The target is an ArsR family DNA-binding transcriptional regulator from Eubacteriales.

Target sequence: MNTKQLARIHKALSNENRLEIFLSILEYEQKDFEATPDCIMQKIRRNLCIGAPTVSHHLKELSDAGLISTAKDGKYLVATVNKDIIKDLSNEFNFSGMNQ

Starting binder sequence: DEIIKEFLIKMIIFLIDKIKKLKKIIKKLKGKDEKKEKKLEKKAKKLKKLFKILIKALRNAKEEELADIFIKIYEKIKKIFNN

All structures and binding outcomes described here come from computational prediction, and none has been measured.

## Round 1: Asp17 and Lys52

Two replacements are made in the binder: D17Q and K52L. Asp17, in helix 1, lies against the target's Ile86 and hydrogen bonds to its Ser90, while Lys52, in helix 2, grazes the target's Gln30.

The predicted outcome for binding is a decline, so the starting design remains the template, the best design so far. The variant cannot be placed reliably on the target, which leaves the cause, and each replacement's share in it, unknown.

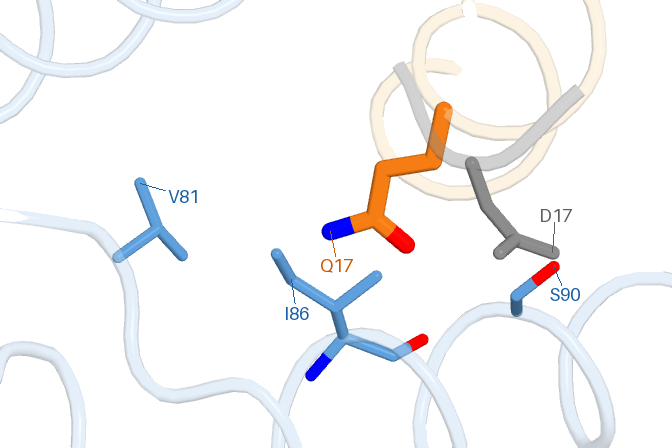
D17Q overlaid on the earlier design's pose near Val81, Ile86 and Ser90, with the old side chain gray, the new one orange and target residues blue. In every panel, a dashed line is a polar contact in that particular model; some don't hold up in repeat predictions, and the text doesn't count them.

## Round 2: Glu2 and Arg59

This round pairs E2D with R59Y. The binder's Glu2, in a loop, brushes the target's His10. Arg59, in helix 2, rests on the target's Leu23 and forms salt bridges with its Glu20 and Glu27.

For this binder, the pair is predicted to hinder binding severely, and it is dropped. No dependable pose emerges. Tyrosine lacks the charge to pair with the glutamates, which is a plausible cause, although its effect is not separated from that of E2D.

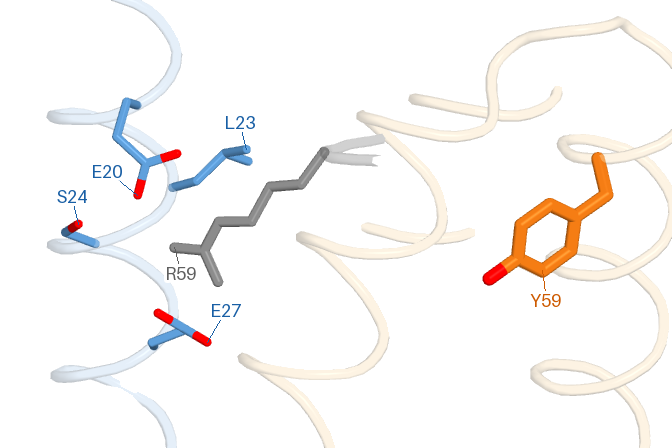
R59Y overlaid on the earlier design's pose, with the target's Glu20, Leu23, Ser24 and Glu27.

## Round 3: Lys10 and Tyr74

The replacements are K10F in helix 1 and Y74R in helix 3. Lys10 lies across the target's Leu89 and Phe93 and forms a salt bridge with its Glu92. Tyr74 only just reaches Phe93.

Against the template, this variant likely wins on binding by a wide margin in the prediction, and both replacements carry forward. Phe10 settles among the target's Met1, Leu6, Ile9, Ile85, Leu89 and Phe93, while Arg74 leans on its Phe95. The binder's Ile9 gains contact with the target's Phe22.

There are apparent costs: the binder's Met11 and Phe14 lose their packing against Phe93, its Asp17 loses the hydrogen bond to Ser90, and its Lys20 nears the target's like-charged Lys83. Burying a ring in a hydrophobic pocket may outweigh these losses, but the credit belongs to the pair.

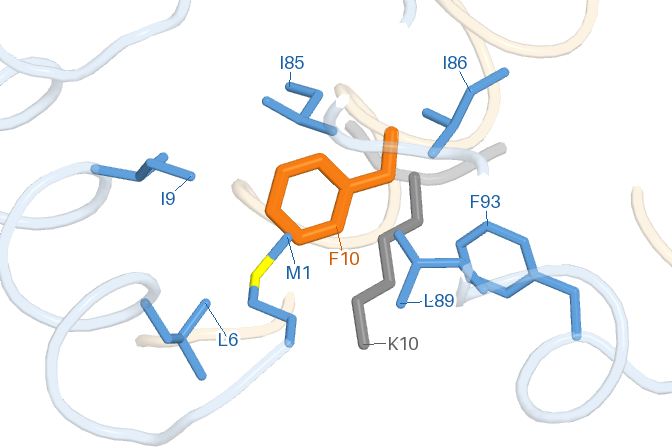
K10F among the target's Met1, Leu6, Ile9, Ile85, Ile86, Leu89 and Phe93.

## Round 4: Glu2

E2G removes the side chain of the binder's Glu2, which makes only glancing contact with the target's His10.

Checked in silico, E2G looks like an upgrade, and it joins the template. Gly2 is just as marginal against His10, so the contacts do not explain the gain.

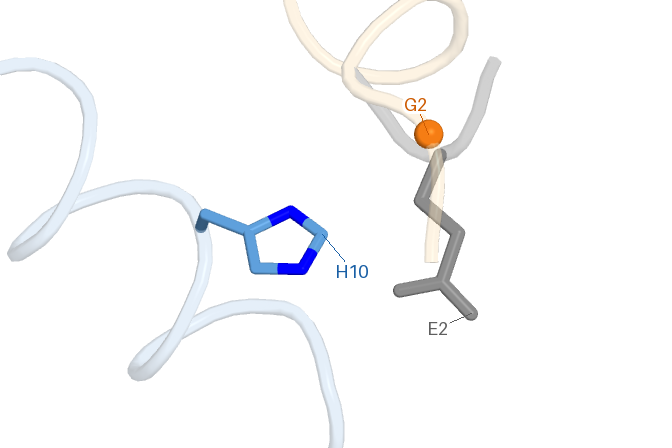
E2G beside the target's His10.

## Round 5: Ile16

I16L moves the branch point of a helix 1 side chain that rests against the target's Leu26 and Glu29.

As modelled, the I16L variant probably binds more strongly, and it becomes the template. Leu16 keeps Glu29 and trades Leu26 for the target's Gln30, Val81 and Lys83. The binder's Ile55 also picks up contact with the target's Leu23. Leucine branches farther from the backbone and suits helices well, which may help it span this patch.

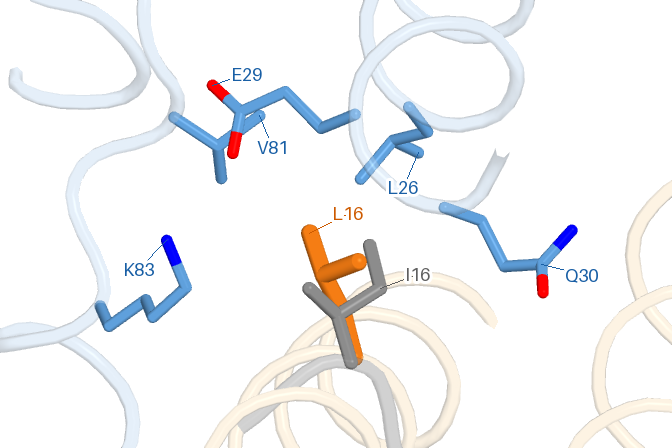
I16L with the target's Leu26, Glu29, Gln30, Val81 and Lys83.

## Round 6: Lys20

The binder receives K20A in helix 1. Lys20 forms a salt bridge with the target's Glu29 but also sits near its positively charged Lys83.

The computed outcome for binding is essentially no change, and the template stands. Ala20 makes no lasting contact, and the binder's Ile55 slips off the target's Leu23. Losing an attraction and a repulsion together may roughly cancel out.

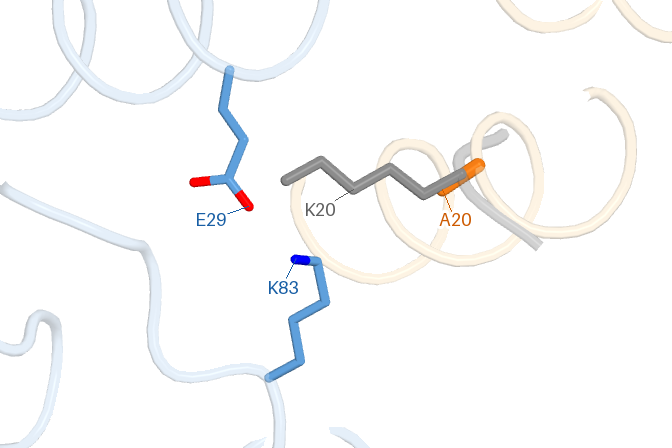
K20A with the target's Glu29 and Lys83.

## Round 7: Ile12 and Leu58

I12A and L58A shorten two hydrophobic binder side chains. Ile12, in helix 1, meets the target's Leu26, and Leu58, in helix 2, meets its Leu23.

The pair is expected to hinder binding greatly and is not kept. Neither alanine holds a contact with the target, and the binder adopts a different pose. Methyl groups are probably too short to cover the target's leucines and hold the helices in place, though either replacement could account for most of the loss.

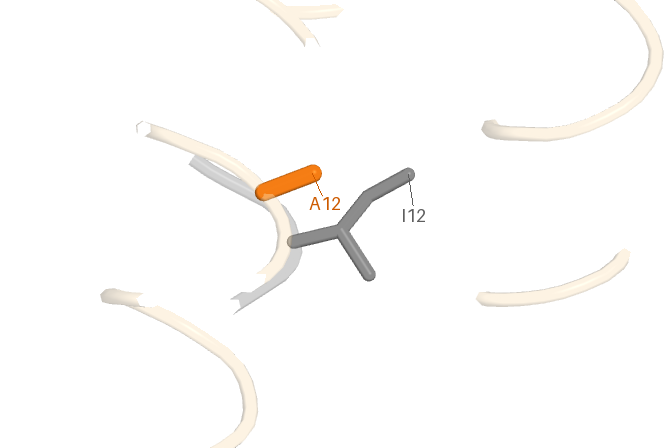
I12A with the old binder overlaid on the new pose, where no target residue is near enough to draw.

## Round 8: Phe51

F51H puts a smaller, more polar ring in helix 2, where Phe51 lies against the target's Leu26, Glu27 and Gln30.

Against the template, F51H likely loses on predicted binding, so Phe51 stays. His51 retains only Gln30, and the binder's Ile55 loses touch with the target's Leu23. This stretch of target helix seems to prefer the broader nonpolar face of phenylalanine.

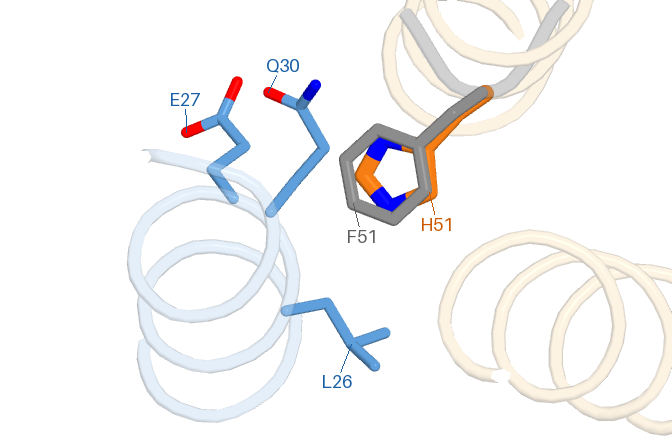
F51H with the target's Leu26, Glu27 and Gln30.

## Round 9: Phe10 and Phe81

This round combines F10Y and F81L. The binder's Phe10 occupies the pocket formed by the target's Met1, Leu6, Ile9, Ile85, Leu89 and Phe93. Phe81, in helix 3, rests on the target's Met98.

In silico, the pair looks like a downgrade, and the template is unchanged. Tyr10 keeps only Leu89 and Phe93, and Leu81 skims the target's Gln100. Contacts shift along helix 1: the binder's Ile9 and Phe14 gain the target's Leu19 and Ser90, its Ile13 trades Val81 for Leu89, and its Glu6 and Ile12 lose the target's Leu6 and Leu26. A hydroxyl may be costly to bury in the nonpolar pocket, but this round alone cannot assign the blame.

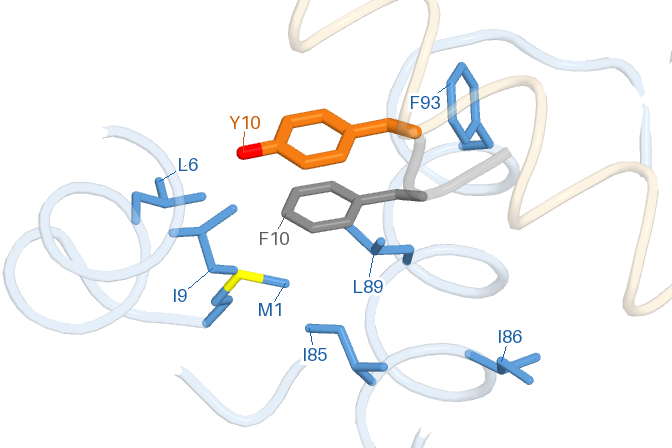
F10Y with the target's Met1, Leu6, Ile9, Ile85, Ile86, Leu89 and Phe93.

## Round 10: Phe51 and Lys78

F51Y comes together with K78E. The binder's Phe51 covers the target's Leu26, Glu27 and Gln30, and Lys78, in helix 3, runs along the target's Phe95 and Met98.

By prediction, this variant probably binds less strongly, and it is set aside. Tyr51 keeps Leu26 and Gln30 and hydrogen bonds to the Leu26 backbone, but loses Glu27. Glu78 only grazes the target's Phe95 and Ser96. The binder's Phe7 also loses the target's Phe93, and its Ile13 loses Lys83 and Ile85. The new hydrogen bond apparently does not repay the lost packing, and either replacement could be responsible.

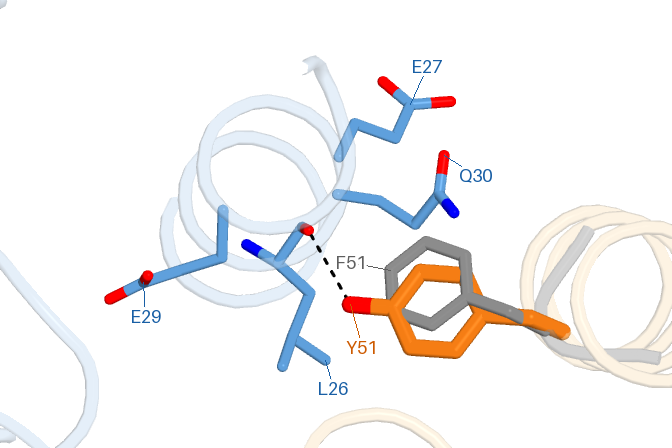
F51Y with the target's Leu26, Glu27, Glu29 and Gln30.

## Round 11: Met11

A single replacement is made in helix 1: M11L. Met11 makes faint contact with the target's Phe93 and Phe95.

The modelled outcome for binding is no real change, so the template keeps Met11. Leu11 sits more fully against both rings, but exchanging one hydrophobic side chain for another of similar size seems to add little here.

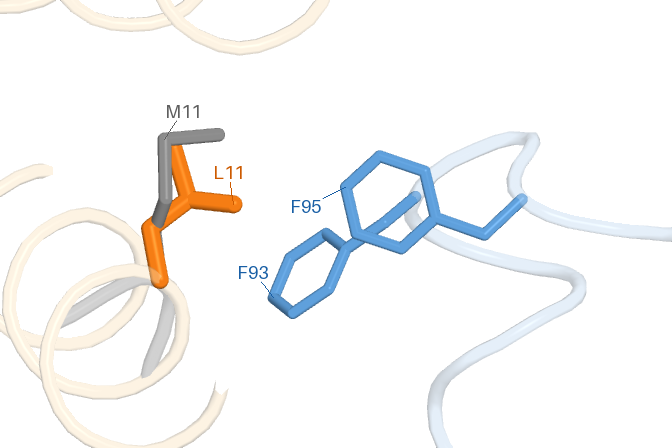
M11L with the target's Phe93 and Phe95.

## Round 12: Phe81

F81L now appears on its own. Phe81, near the binder's C-terminus, touches the target's Met98.

For this binder, F81L is predicted to be about neutral, and it is not adopted. Leu81 still meets Met98, although the binder's Phe14 and Ile77 no longer do. Since leucine is tolerated here, F10Y is the likelier cause of the decline in round 9.

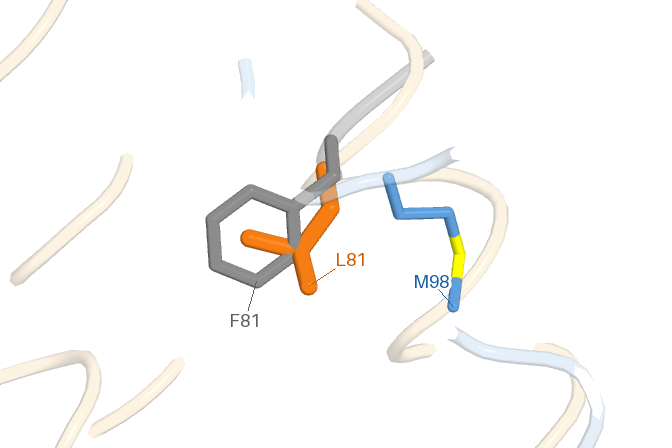
F81L beside the target's Met98.

## Round 13: Ile25 and Lys56

I25K adds a positive charge to helix 1, and K56D reverses a charge in helix 2. Neither original residue is in sustained contact with the target.

Against the template, the pair likely ties on computed binding and is not carried forward. Lys25 and Asp56 do not engage the target either, which probably explains why such different chemistry matters so little.

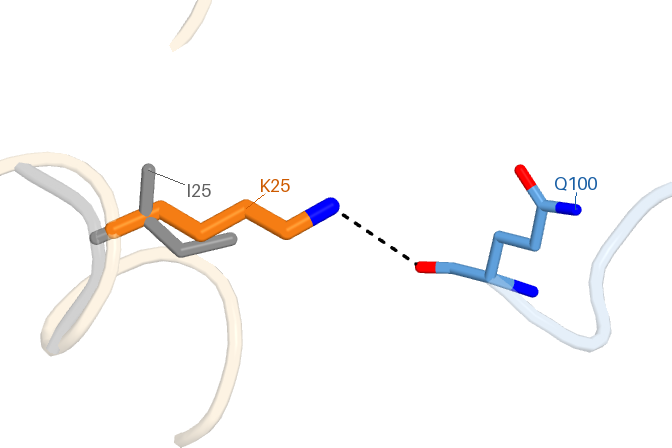
I25K with the target's Gln100.

## Round 14: Arg74 and Lys78

R74H and K78Y exchange two long basic side chains in helix 3 for rings. Arg74 lies against the target's Phe93 and Phe95, and Lys78 against its Phe95 and Met98.

Checked computationally, the pair looks like a wash, and the template stays. His74 touches Phe95 and Met98, while Tyr78 touches only Met98. The target's C-terminal loop may be adaptable enough to accept several side chain shapes.

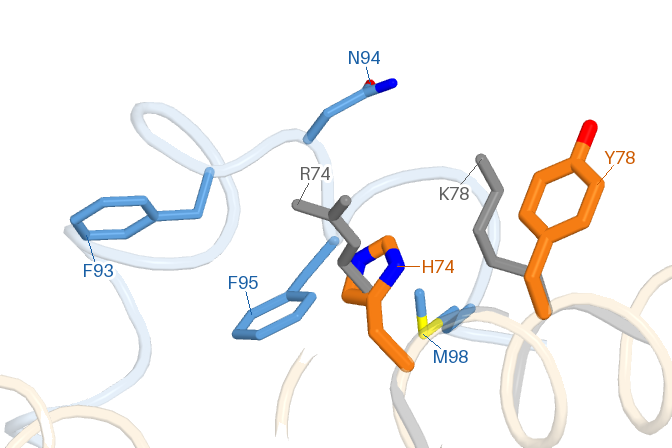
R74H and K78Y with the target's Phe93, Asn94, Phe95 and Met98.

## Round 15: Lys78 and Phe81

K78A is combined with F81L. Both original binder residues contact the target's Met98, and Lys78 also reaches its Phe95.

In the model, the variant probably binds about as strongly as the template, which is retained. Ala78 and Leu81 both keep Met98. Position 78 therefore appears to need neither length nor positive charge, suggesting that the decline in round 10 comes from Tyr51, from glutamate specifically at 78, or from both.

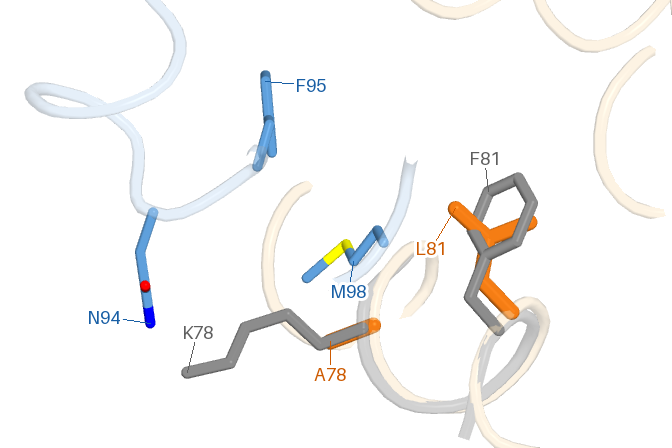
K78A and F81L with the target's Asn94, Phe95 and Met98.

## Round 16: Ile9

The replacement is I9V, in helix 1. The binder's Ile9 nestles against the target's Leu13 and Phe22.

The predicted outcome for binding is no appreciable change, and the template keeps isoleucine. Val9 holds both contacts, and the binder's Glu6 gains one with the target's own Ile9. The smaller branched side chain seems sufficient for this patch.

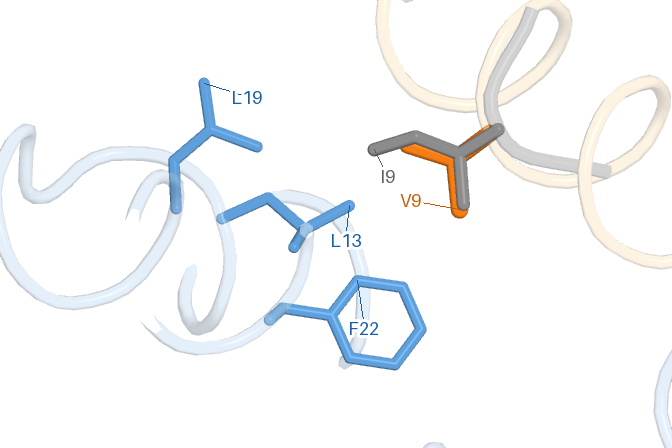
I9V with the target's Leu13, Leu19 and Phe22.

## The resulting design

The best design is the template from round 5, carrying E2G, K10F, I16L and Y74R. It is predicted to bind far better than the starting design, and its interface is modelled with confidence.

Final binder sequence: DGIIKEFLIFMIIFLLDKIKKLKKIIKKLKGKDEKKEKKLEKKAKKLKKLFKILIKALRNAKEEELADIFIKIREKIKKIFNN

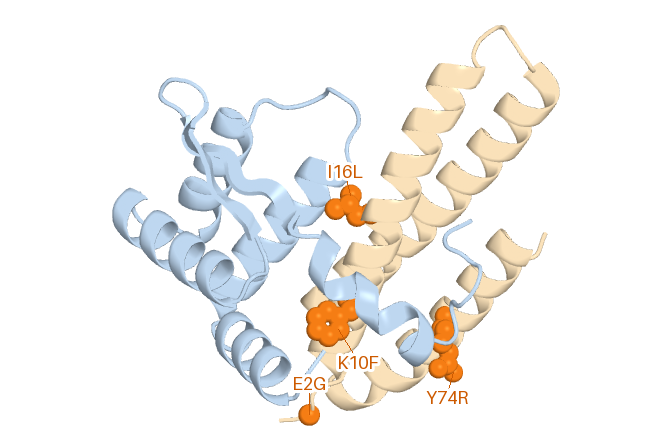
The whole final complex, with the target pale blue, the binder pale orange and the side chains that differ from the start as orange spheres.

## What the target wants

The predictions favor a hydrophobic face on binder helices 1 and 2. Phenylalanine at 10 fills the pocket between the target's N-terminal residues and its Ile85, Leu89 and Phe93, although that position is only tested in paired replacements. Leucine is preferred to isoleucine at 16, and phenylalanine to histidine at 51. Large aliphatic side chains at 12 and 58 cover the target's Leu26 and Leu23, while either isoleucine or valine serves at 9.

Around this core, the favored design pairs its Arg59 with the target's Glu20 and Glu27, its Lys23 with Asp32, and its Glu6 with His10, though the latter two are never varied. Glycine is favored at 2 for reasons the contacts do not reveal. Binder positions 11, 20, 25 and 56 tolerate the replacements tried, and 74, 78 and 81 have some freedom against the target's C-terminal loop.

The predictions argue against shrinking positions 12 and 58 together and against histidine at 51. On the less certain evidence of paired replacements, they also discourage tyrosine at 10 or 51, glutamate at 78, losing the positive charge at 59, and combining D17Q with K52L.